# Mutating a nanobody against a tetratricopeptide repeat protein

The starting design was a nanobody (VHH) set against the helices and connecting loops of a tetratricopeptide repeat protein, or possibly one domain of it.

Target sequence: MRPAFLTAARLLQRGRESAIEGNDQEAVREYNQALQLLRSLPPERTRDVLLAHTHLAYYQTLALDNRGVAQEHLHLGISYARSTRDPLARAIAEECLSGLDIAL

Starting nanobody: QVQLVESGGGVVQPGRSLRLSCAASGFTGTIIGEGWYRQAPGKQRELVASIKGPGGVTNYADSVKGRFTISRDNSKNTMYLQMNSLKPEDTAVYYCAKQPRRSPLSRFYWGQGTQVTVSS

The two are predicted to dock like this:
Amino acid sequence: MRPAFLTAARLLQRGRESAIEGNDQEAVREYNQALQLLRSLPPERTRDVLLAHTHLAYYQTLALDNRGVAQEHLHLGISYARSTRDPLARAIAEECLSGLDIAL
Amino acid sequence: QVQLVESGGGVVQPGRSLRLSCAASGFTGTIIGEGWYRQAPGKQRELVASIKGPGGVTNYADSVKGRFTISRDNSKNTMYLQMNSLKPEDTAVYYCAKQPRRSPLSRFYWGQGTQVTVSS
């Protein structure tokens, strides 16, 4: 595994932990660092799986407080989940979609 | 089975107060984030207030800062919105939402809404 993928995975995990603490600004900073690193790499499945998970985590973190920005990340997360066919990313994407407008 | 039930809405005059409640049942894990949204006719649903994490980190829409207070009682699985100094612009259907901690499959749950009408 490339060291860059380990770094991006670690940033993603730290972002998720920050979000659980309610620290959205720190979580977003960590996701943005992961995305910047991943986008600098040549396309390959492992990179695109990490992009899917990072965008979906970004959505999940901001969906409550900033729906517009969150929806942009949901779209990208779905796109990468579908193109990679990653089972876990696809499951997360479908769960996010099923919860969008249940109150209306 | 997850359920969120809002209560406390009504019709009030400007300057008065209301307290909304959101009672939750059927959650099996920790709640990492929860909040109140509102939607006026013809407008998009907007955030009013949220409370996140074990330390209770709050966030408020600029239009309600200083007038509204979000709180929660985890022992009762209930979230509250204290709405003071109500204005006609606060007229909307108010929804509660909760985000359980279950990662990676966490999702939001929404209530059915409670009407708040502020009129002269």

All structures and binding changes here were computed by a model, and none was measured. Numbering runs sequentially along each chain instead of following an antibody scheme. Residues belong to the nanobody unless marked as the target's.

CDR2 faced two acidic loop residues. K52 formed salt bridges with target D24 and D65, while S50 and N59 hydrogen-bonded to target D65. CDR3 lay along the helices, with P104 and L105 on a hydrophobic patch made of target L88, A91 and I92, R107 paired with target E95, and F108 against target A63 and L64. The framework also took part, through Y37, L47, Y95 and W110.

Variant 1. N59L+R107K changed an asparagine that hydrogen-bonded to target D65 and an arginine that engaged target E95 and S98. The pair was predicted to be deleterious relative to the starting design. No reliable pose emerged, so the new contacts are unknown. Leucine cannot supply the amide's hydrogen bond, and lysine has fewer hydrogen-bonding options than arginine, so either may have hurt.

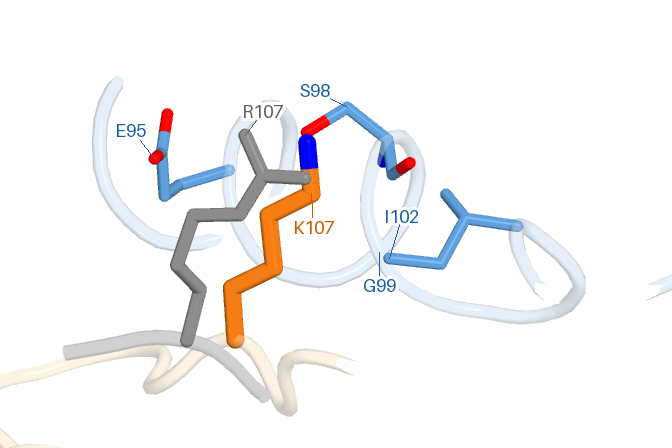
R107K near target E95, S98 and G99, with the variant laid onto the earlier pose, the old side chain gray, the new one orange and target residues blue. Dashes in these pictures mark polar contacts in a single prediction; the discussion ignores those that don't recur across predictions.

Variant 2. In S50R+R101K, the outgoing serine hydrogen-bonded to target D65 and the outgoing arginine rested on target I20. This variant came out far behind in the prediction and could not be placed with confidence. An arginine near an aspartate sounds attractive, but it may have been too large for the serine's space.

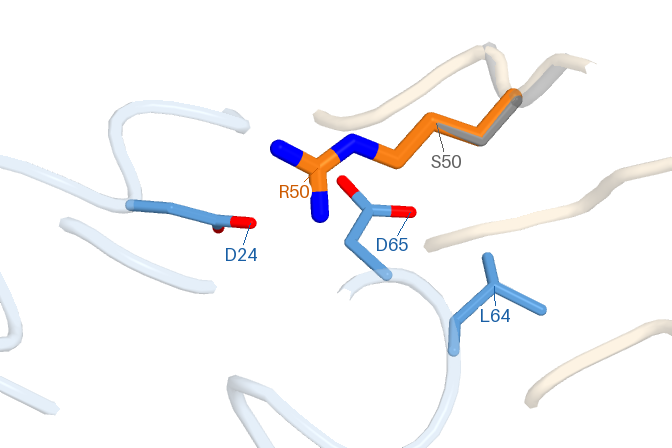
S50R near target D24, L64 and D65, with the variant laid onto the earlier pose.

Variant 3. S106G+R107Q+F108W rewrote a stretch of CDR3, where S106 grazed target Q60 and E95, R107 bonded to target E95 and S98, and F108 covered target A63 and L64. The prediction put it behind the start. G106 made a backbone hydrogen bond to target Q60, but Q107 merely leaned on target E95, and W108 kept only target L64. With Q99 also losing its bond to the target Q60 backbone, the losses probably outweighed the gains.

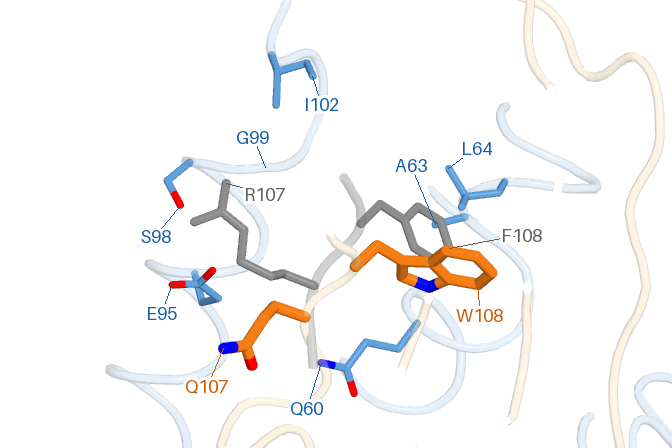
F108W and R107Q among target A63, L64, E95 and S98.

Variant 4. G33Y+V57N+Q99K altered all three CDRs. G33 brushed target L64, V57 brushed target E21 and G22, and Q99 hydrogen-bonded to the backbone of target Q60. The combination was predicted to be strongly deleterious. Without a trustworthy pose the cause is unclear, though a tyrosine ring in place of glycine could have crowded the interface.

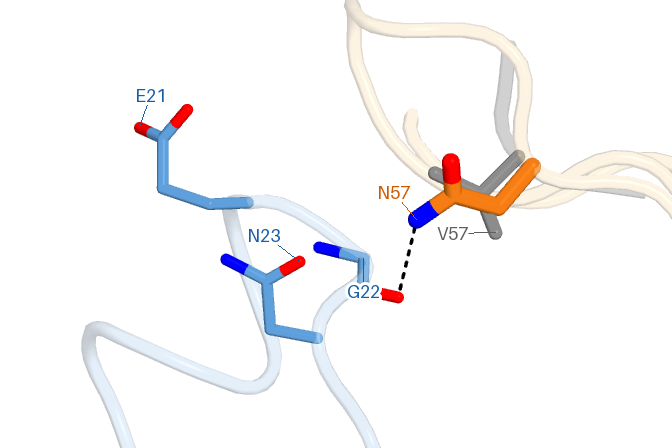
V57N beside target E21, G22 and N23.

Variant 5. P54S replaced a CDR2 proline that sat against target E21. It came out behind in the prediction. The serine gained a hydrogen bond to target E21, while N59 lost its bond to target D65. In this version of CDR2, removing the proline may have loosened the loop at a cost the new bond did not repay.

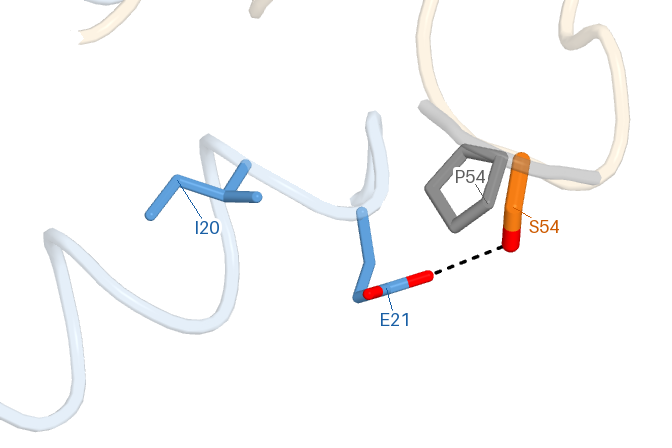
P54S next to target I20 and E21.

Variant 6. I32V+K52N+R107H changed a residue in faint contact with target I20, the lysine bridging target D24 and D65, and the arginine paired with target E95. Predicted binding fell far behind that of the start, and no dependable pose was found. Giving up two positive charges that faced acidic residues is a plausible cause.

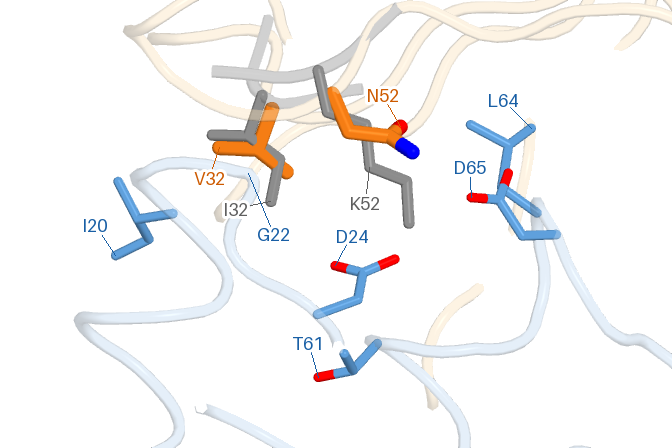
K52N and I32V near target I20, D24, T61 and D65, with the variant laid onto the earlier pose.

Variant 7. E34R+G53A+S106T involved only glancing contacts: E34 with target L64, G53 with target I20 through G22, and S106 with target Q60 and E95. The set was predicted to be highly deleterious, leaving the pose uncertain. The charge reversal or the added bulk may have disturbed sites with little room to spare.

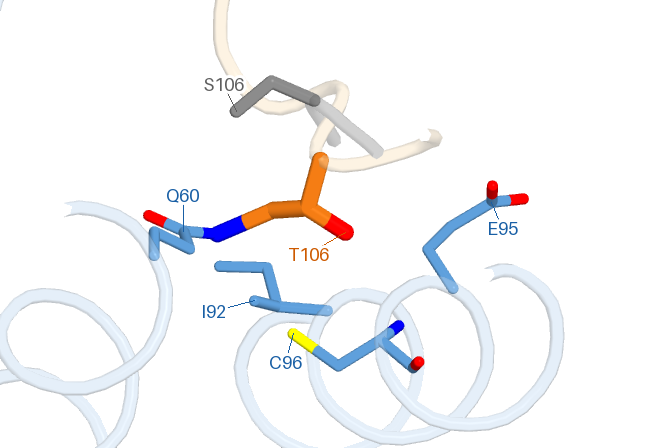
S106T among target Q60, I92, E95 and C96.

Variant 8. G55R+L105F replaced a CDR2 glycine with no lasting target contact and the leucine on target A91 and I92. It came out ahead in the prediction and became the best design so far. R55 formed a salt bridge with target E21, and F105 extended the leucine's contacts to target E95. Either gain could have offset the loss of the R107 salt bridge and the N59 hydrogen bond.

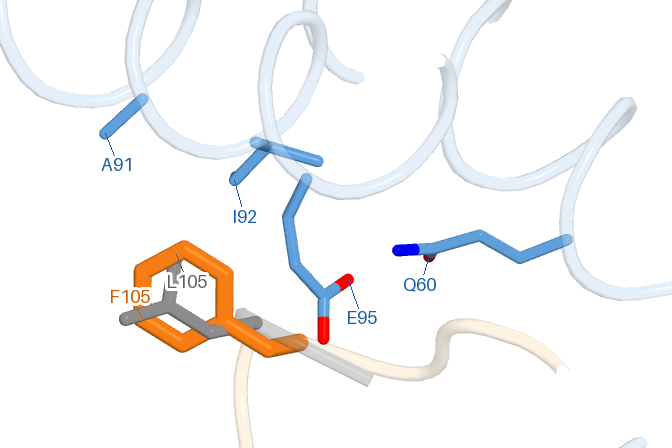
L105F beside target A91, I92 and E95.

Variant 9. I32V+R101S+F105K was built on variant 8, where I32 made no consistent contact, R101 lay on target I20, and F105 covered target A91, I92 and E95. It was predicted to be deleterious. S101 still reached target I20 and V32 brushed target A19 and Q60, but K105 only skimmed target E95. Lysine was probably a poor match for the hydrophobic patch, though R55 also lost its salt bridge.

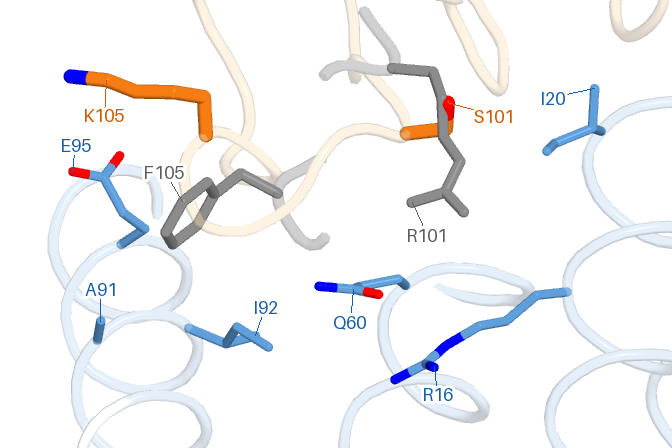
F105K and R101S with target I20, A91, I92 and E95.

Variant 10. R101Y+S106K changed the arginine on target I20 and a serine that now touched target Q60 and bonded through its backbone to target E95. The prediction placed it behind variant 8. Y101 kept the contact with target I20, but K106 found no stable partner, and P104 let go of target Q60 and I92. The long lysine may have displaced this part of CDR3.

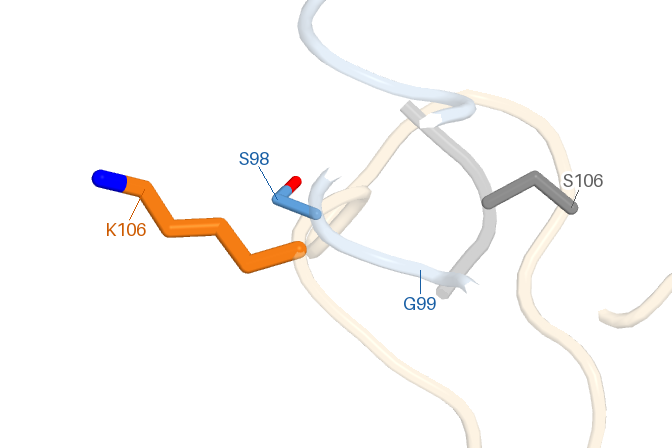
S106K near target S98 and G99, with the old binder laid onto the new pose.

Variant 11. I32L+P54M+T58I combined two positions lacking steady target contacts with the proline against target E21. Predicted to be beneficial, it took over as the best design so far. L32 settled on target A19 and I20, and M54 on target I20, while I58 stayed out of contact. M54 and R55 also made backbone-to-backbone hydrogen bonds with target I20 and E21, respectively, although R55 lost its salt bridge. Proline has no backbone NH and restricts loop shape, so its removal may have helped this pairing, but P54S alone had not produced it.

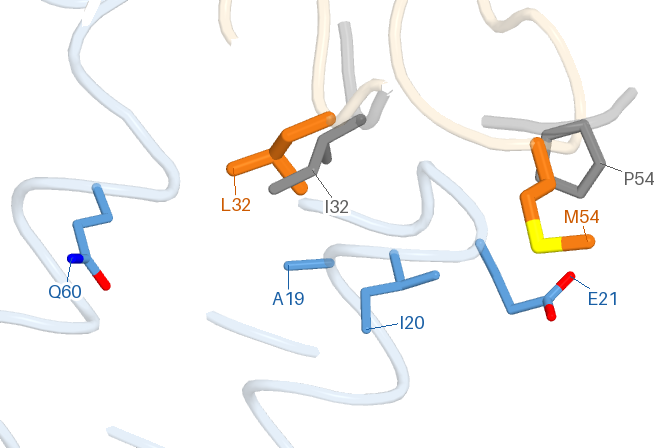
P54M and I32L beside target A19, I20 and E21.

Variant 12. E34V+R107Y+F108W replaced a glutamate grazing target L64, an arginine lying along target E95, S98 and G99, and the phenylalanine on target A63 and L64. It came out far behind variant 11 in the prediction, with no convincing pose. Two bulkier neighbouring side chains may not have fitted, and the arginine's polar contacts were also at risk.

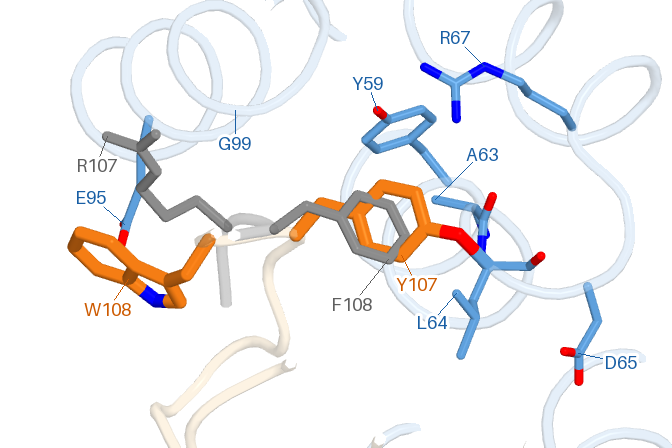
R107Y and F108W among target A63, L64, E95 and G99.

Variant 13. R102G removed a CDR3 side chain that had no regular contact with the target. The mutation was predicted to be deleterious. Glycine made no contact either, but P104 and S106 lost their backbone hydrogen bonds to target Q60 and E95. This suggests that R102 helped shape the loop for its neighbours.

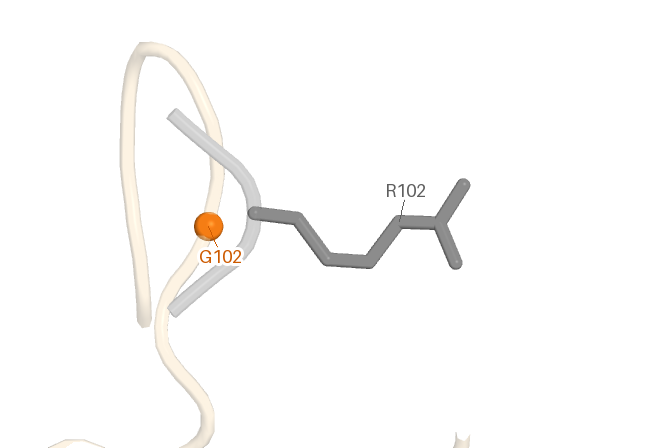
R102G, with no target residue close enough to be drawn.

Variant 14. M54S+P100A+S103G changed the methionine on target I20 and two CDR3 residues without steady contacts. It came out ahead in the prediction, replacing variant 11 as the best design so far. S54 kept the backbone bond to target I20, which serine had lacked in variant 5. The G103 backbone hydrogen-bonded to target R16, R101 also met target R16, and F105 reached target L88. A more pliable CDR3 may have settled better, though no single mutation can be credited.

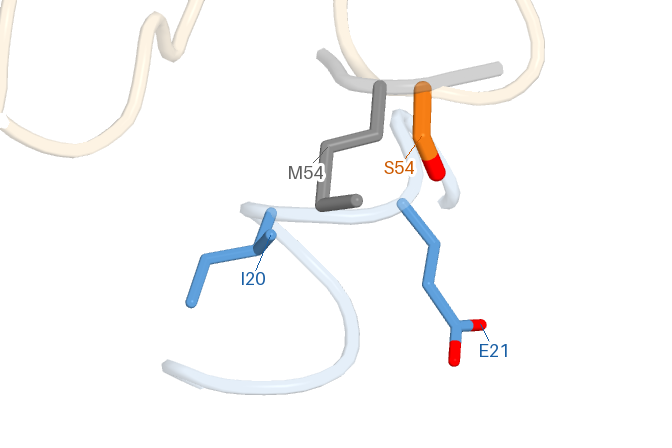
M54S next to target I20 and E21.

Variant 15. R101G removed an arginine that lay on target R16 and I20 and hydrogen-bonded to the target R16 backbone. The change was predicted to be beneficial and was carried forward. G101 had no lasting contact and G103 lost its bond to target R16, but S106 and R107 gained hydrogen bonds to target Q60 and S98. Relieving repulsion between two nearby arginines probably helped. R101S and R101Y had also removed the charge, but alongside other mutations and before R101 lay against target R16.

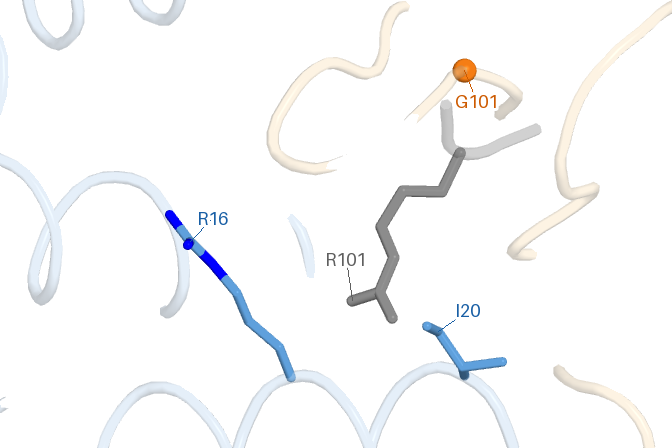
R101G beside target R16 and I20.

Variant 16. In L32S+G53L+V57L, the outgoing L32 no longer had a steady contact, G53 skimmed target A19 through G22, and V57 rested on target G22. The result was far behind variant 15 in the prediction. Neither S32 nor L53 engaged the target, L57 only brushed target G22, and S54 and R55 lost their backbone pairing. As may have happened with G53A, a side chain at 53 could have pushed CDR2 away.

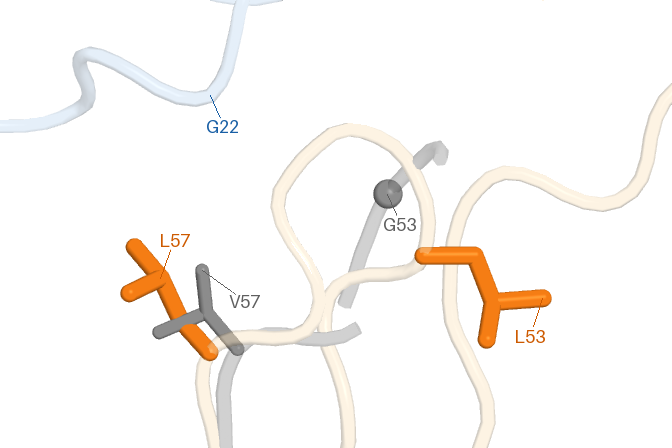
G53L and V57L near target G22, with the old binder laid onto the new pose.

Variant 17. R55P replaced an arginine that lay against target E21 and paired with its backbone. It was predicted to be roughly neutral, so variant 15 remained the best design so far. Proline made no steady contact and S54 lost its backbone bond to target I20, while Y37 gained packing against target L64. The contacts do not readily explain why those losses cost so little.

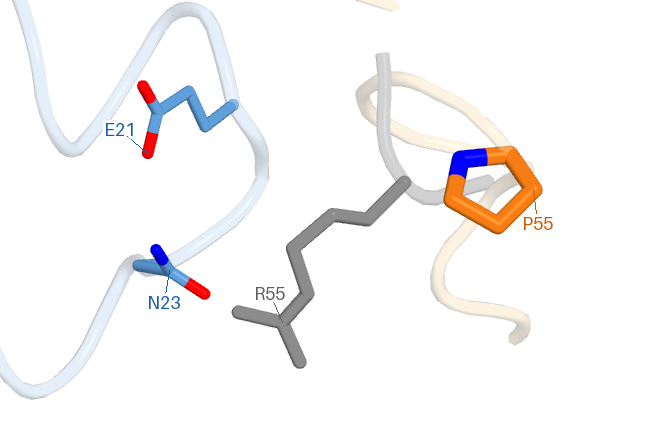
R55P beside target E21 and N23.

Variant 18. F105L restored the original leucine where phenylalanine spanned target L88, A91, I92 and E95. The reversal came out behind in the prediction. Leucine kept the other contacts but no longer reached target L88. Because this mutation stood alone, it supports the idea that the larger ring covered the patch better.

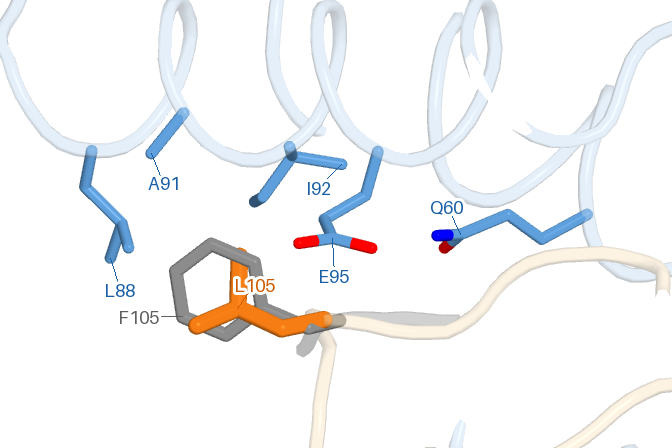
F105L among target L88, A91, I92 and E95.

Variant 19. K52N+F105I+S106T changed the lysine bonded to target D24, D65 and T61, the ring on the hydrophobic patch, and the serine bonded to target Q60. Together they were predicted to be deleterious. T106 preserved the serine's bond, but N52 offered only a hydrogen bond to target D65, and I105 missed target A91 and I92. The lost salt bridges and the reduced packing could both have contributed.

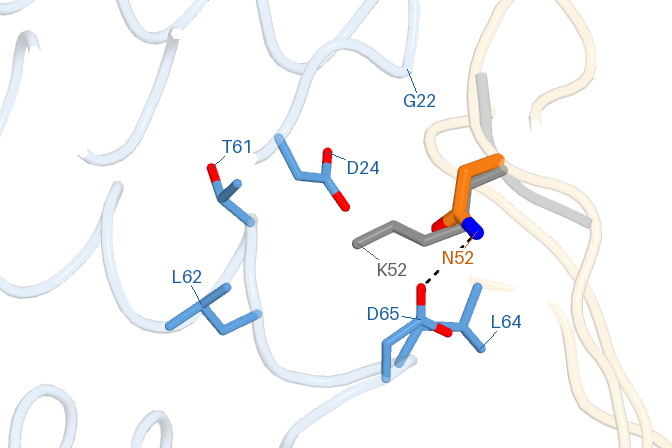
K52N among target D24, T61, L64 and D65.

The best design overall was variant 15, which came out far ahead of the start in the prediction and had a confidently modelled interface. It carried I32L+P54S+G55R+T58I+P100A+R101G+S103G+L105F.

Final nanobody: QVQLVESGGGVVQPGRSLRLSCAASGFTGTILGEGWYRQAPGKQRELVASIKGSRGVINYADSVKGRFTISRDNSKNTMYLQMNSLKPEDTAVYYCAKQAGRGPFSRFYWGQGTQVTVSS

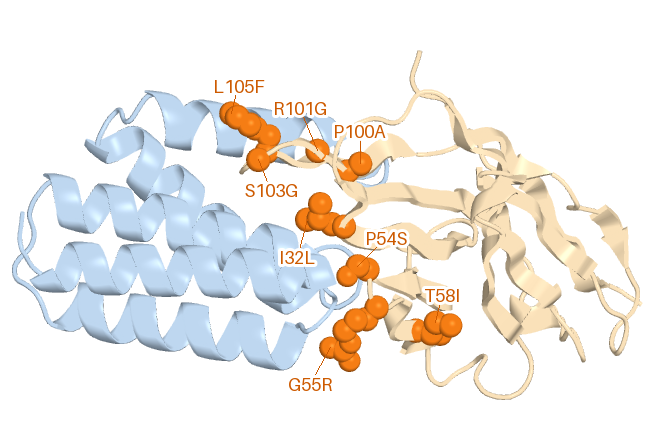
The whole final complex, with the target pale blue, the binder pale orange and the side chains that differ from the start as orange spheres.

Against this target, the predictions favor positive charge facing the acidic residues and an aromatic ring on the hydrophobic patch. That means K52 between target D24 and D65, supported by N59, then R107 along target E95 and S98, and F105 over target L88, A91 and I92. Every variant that altered 52 or 107 fell behind, though always with other mutations present, while phenylalanine outperformed leucine at 105 in a direct comparison.

Around these, the favored interface has F108 on target A63 and L64, hydrogen bonds from Q99, P104 and S106 to target Q60, and framework support from Y37, R45, L47 and W110. CDR2 pairs with the backbone of target I20 and E21, although R55P suggests that this pairing is dispensable.

The predictions argue against an arginine at 101 close to target R16 and, less certainly, against added bulk at 50, 53 or 108 and lysine at 105 or 106. Glycine is best judged one position at a time: it was predicted to help at 101 and to hurt at 102, which had no steady contact with the target at all.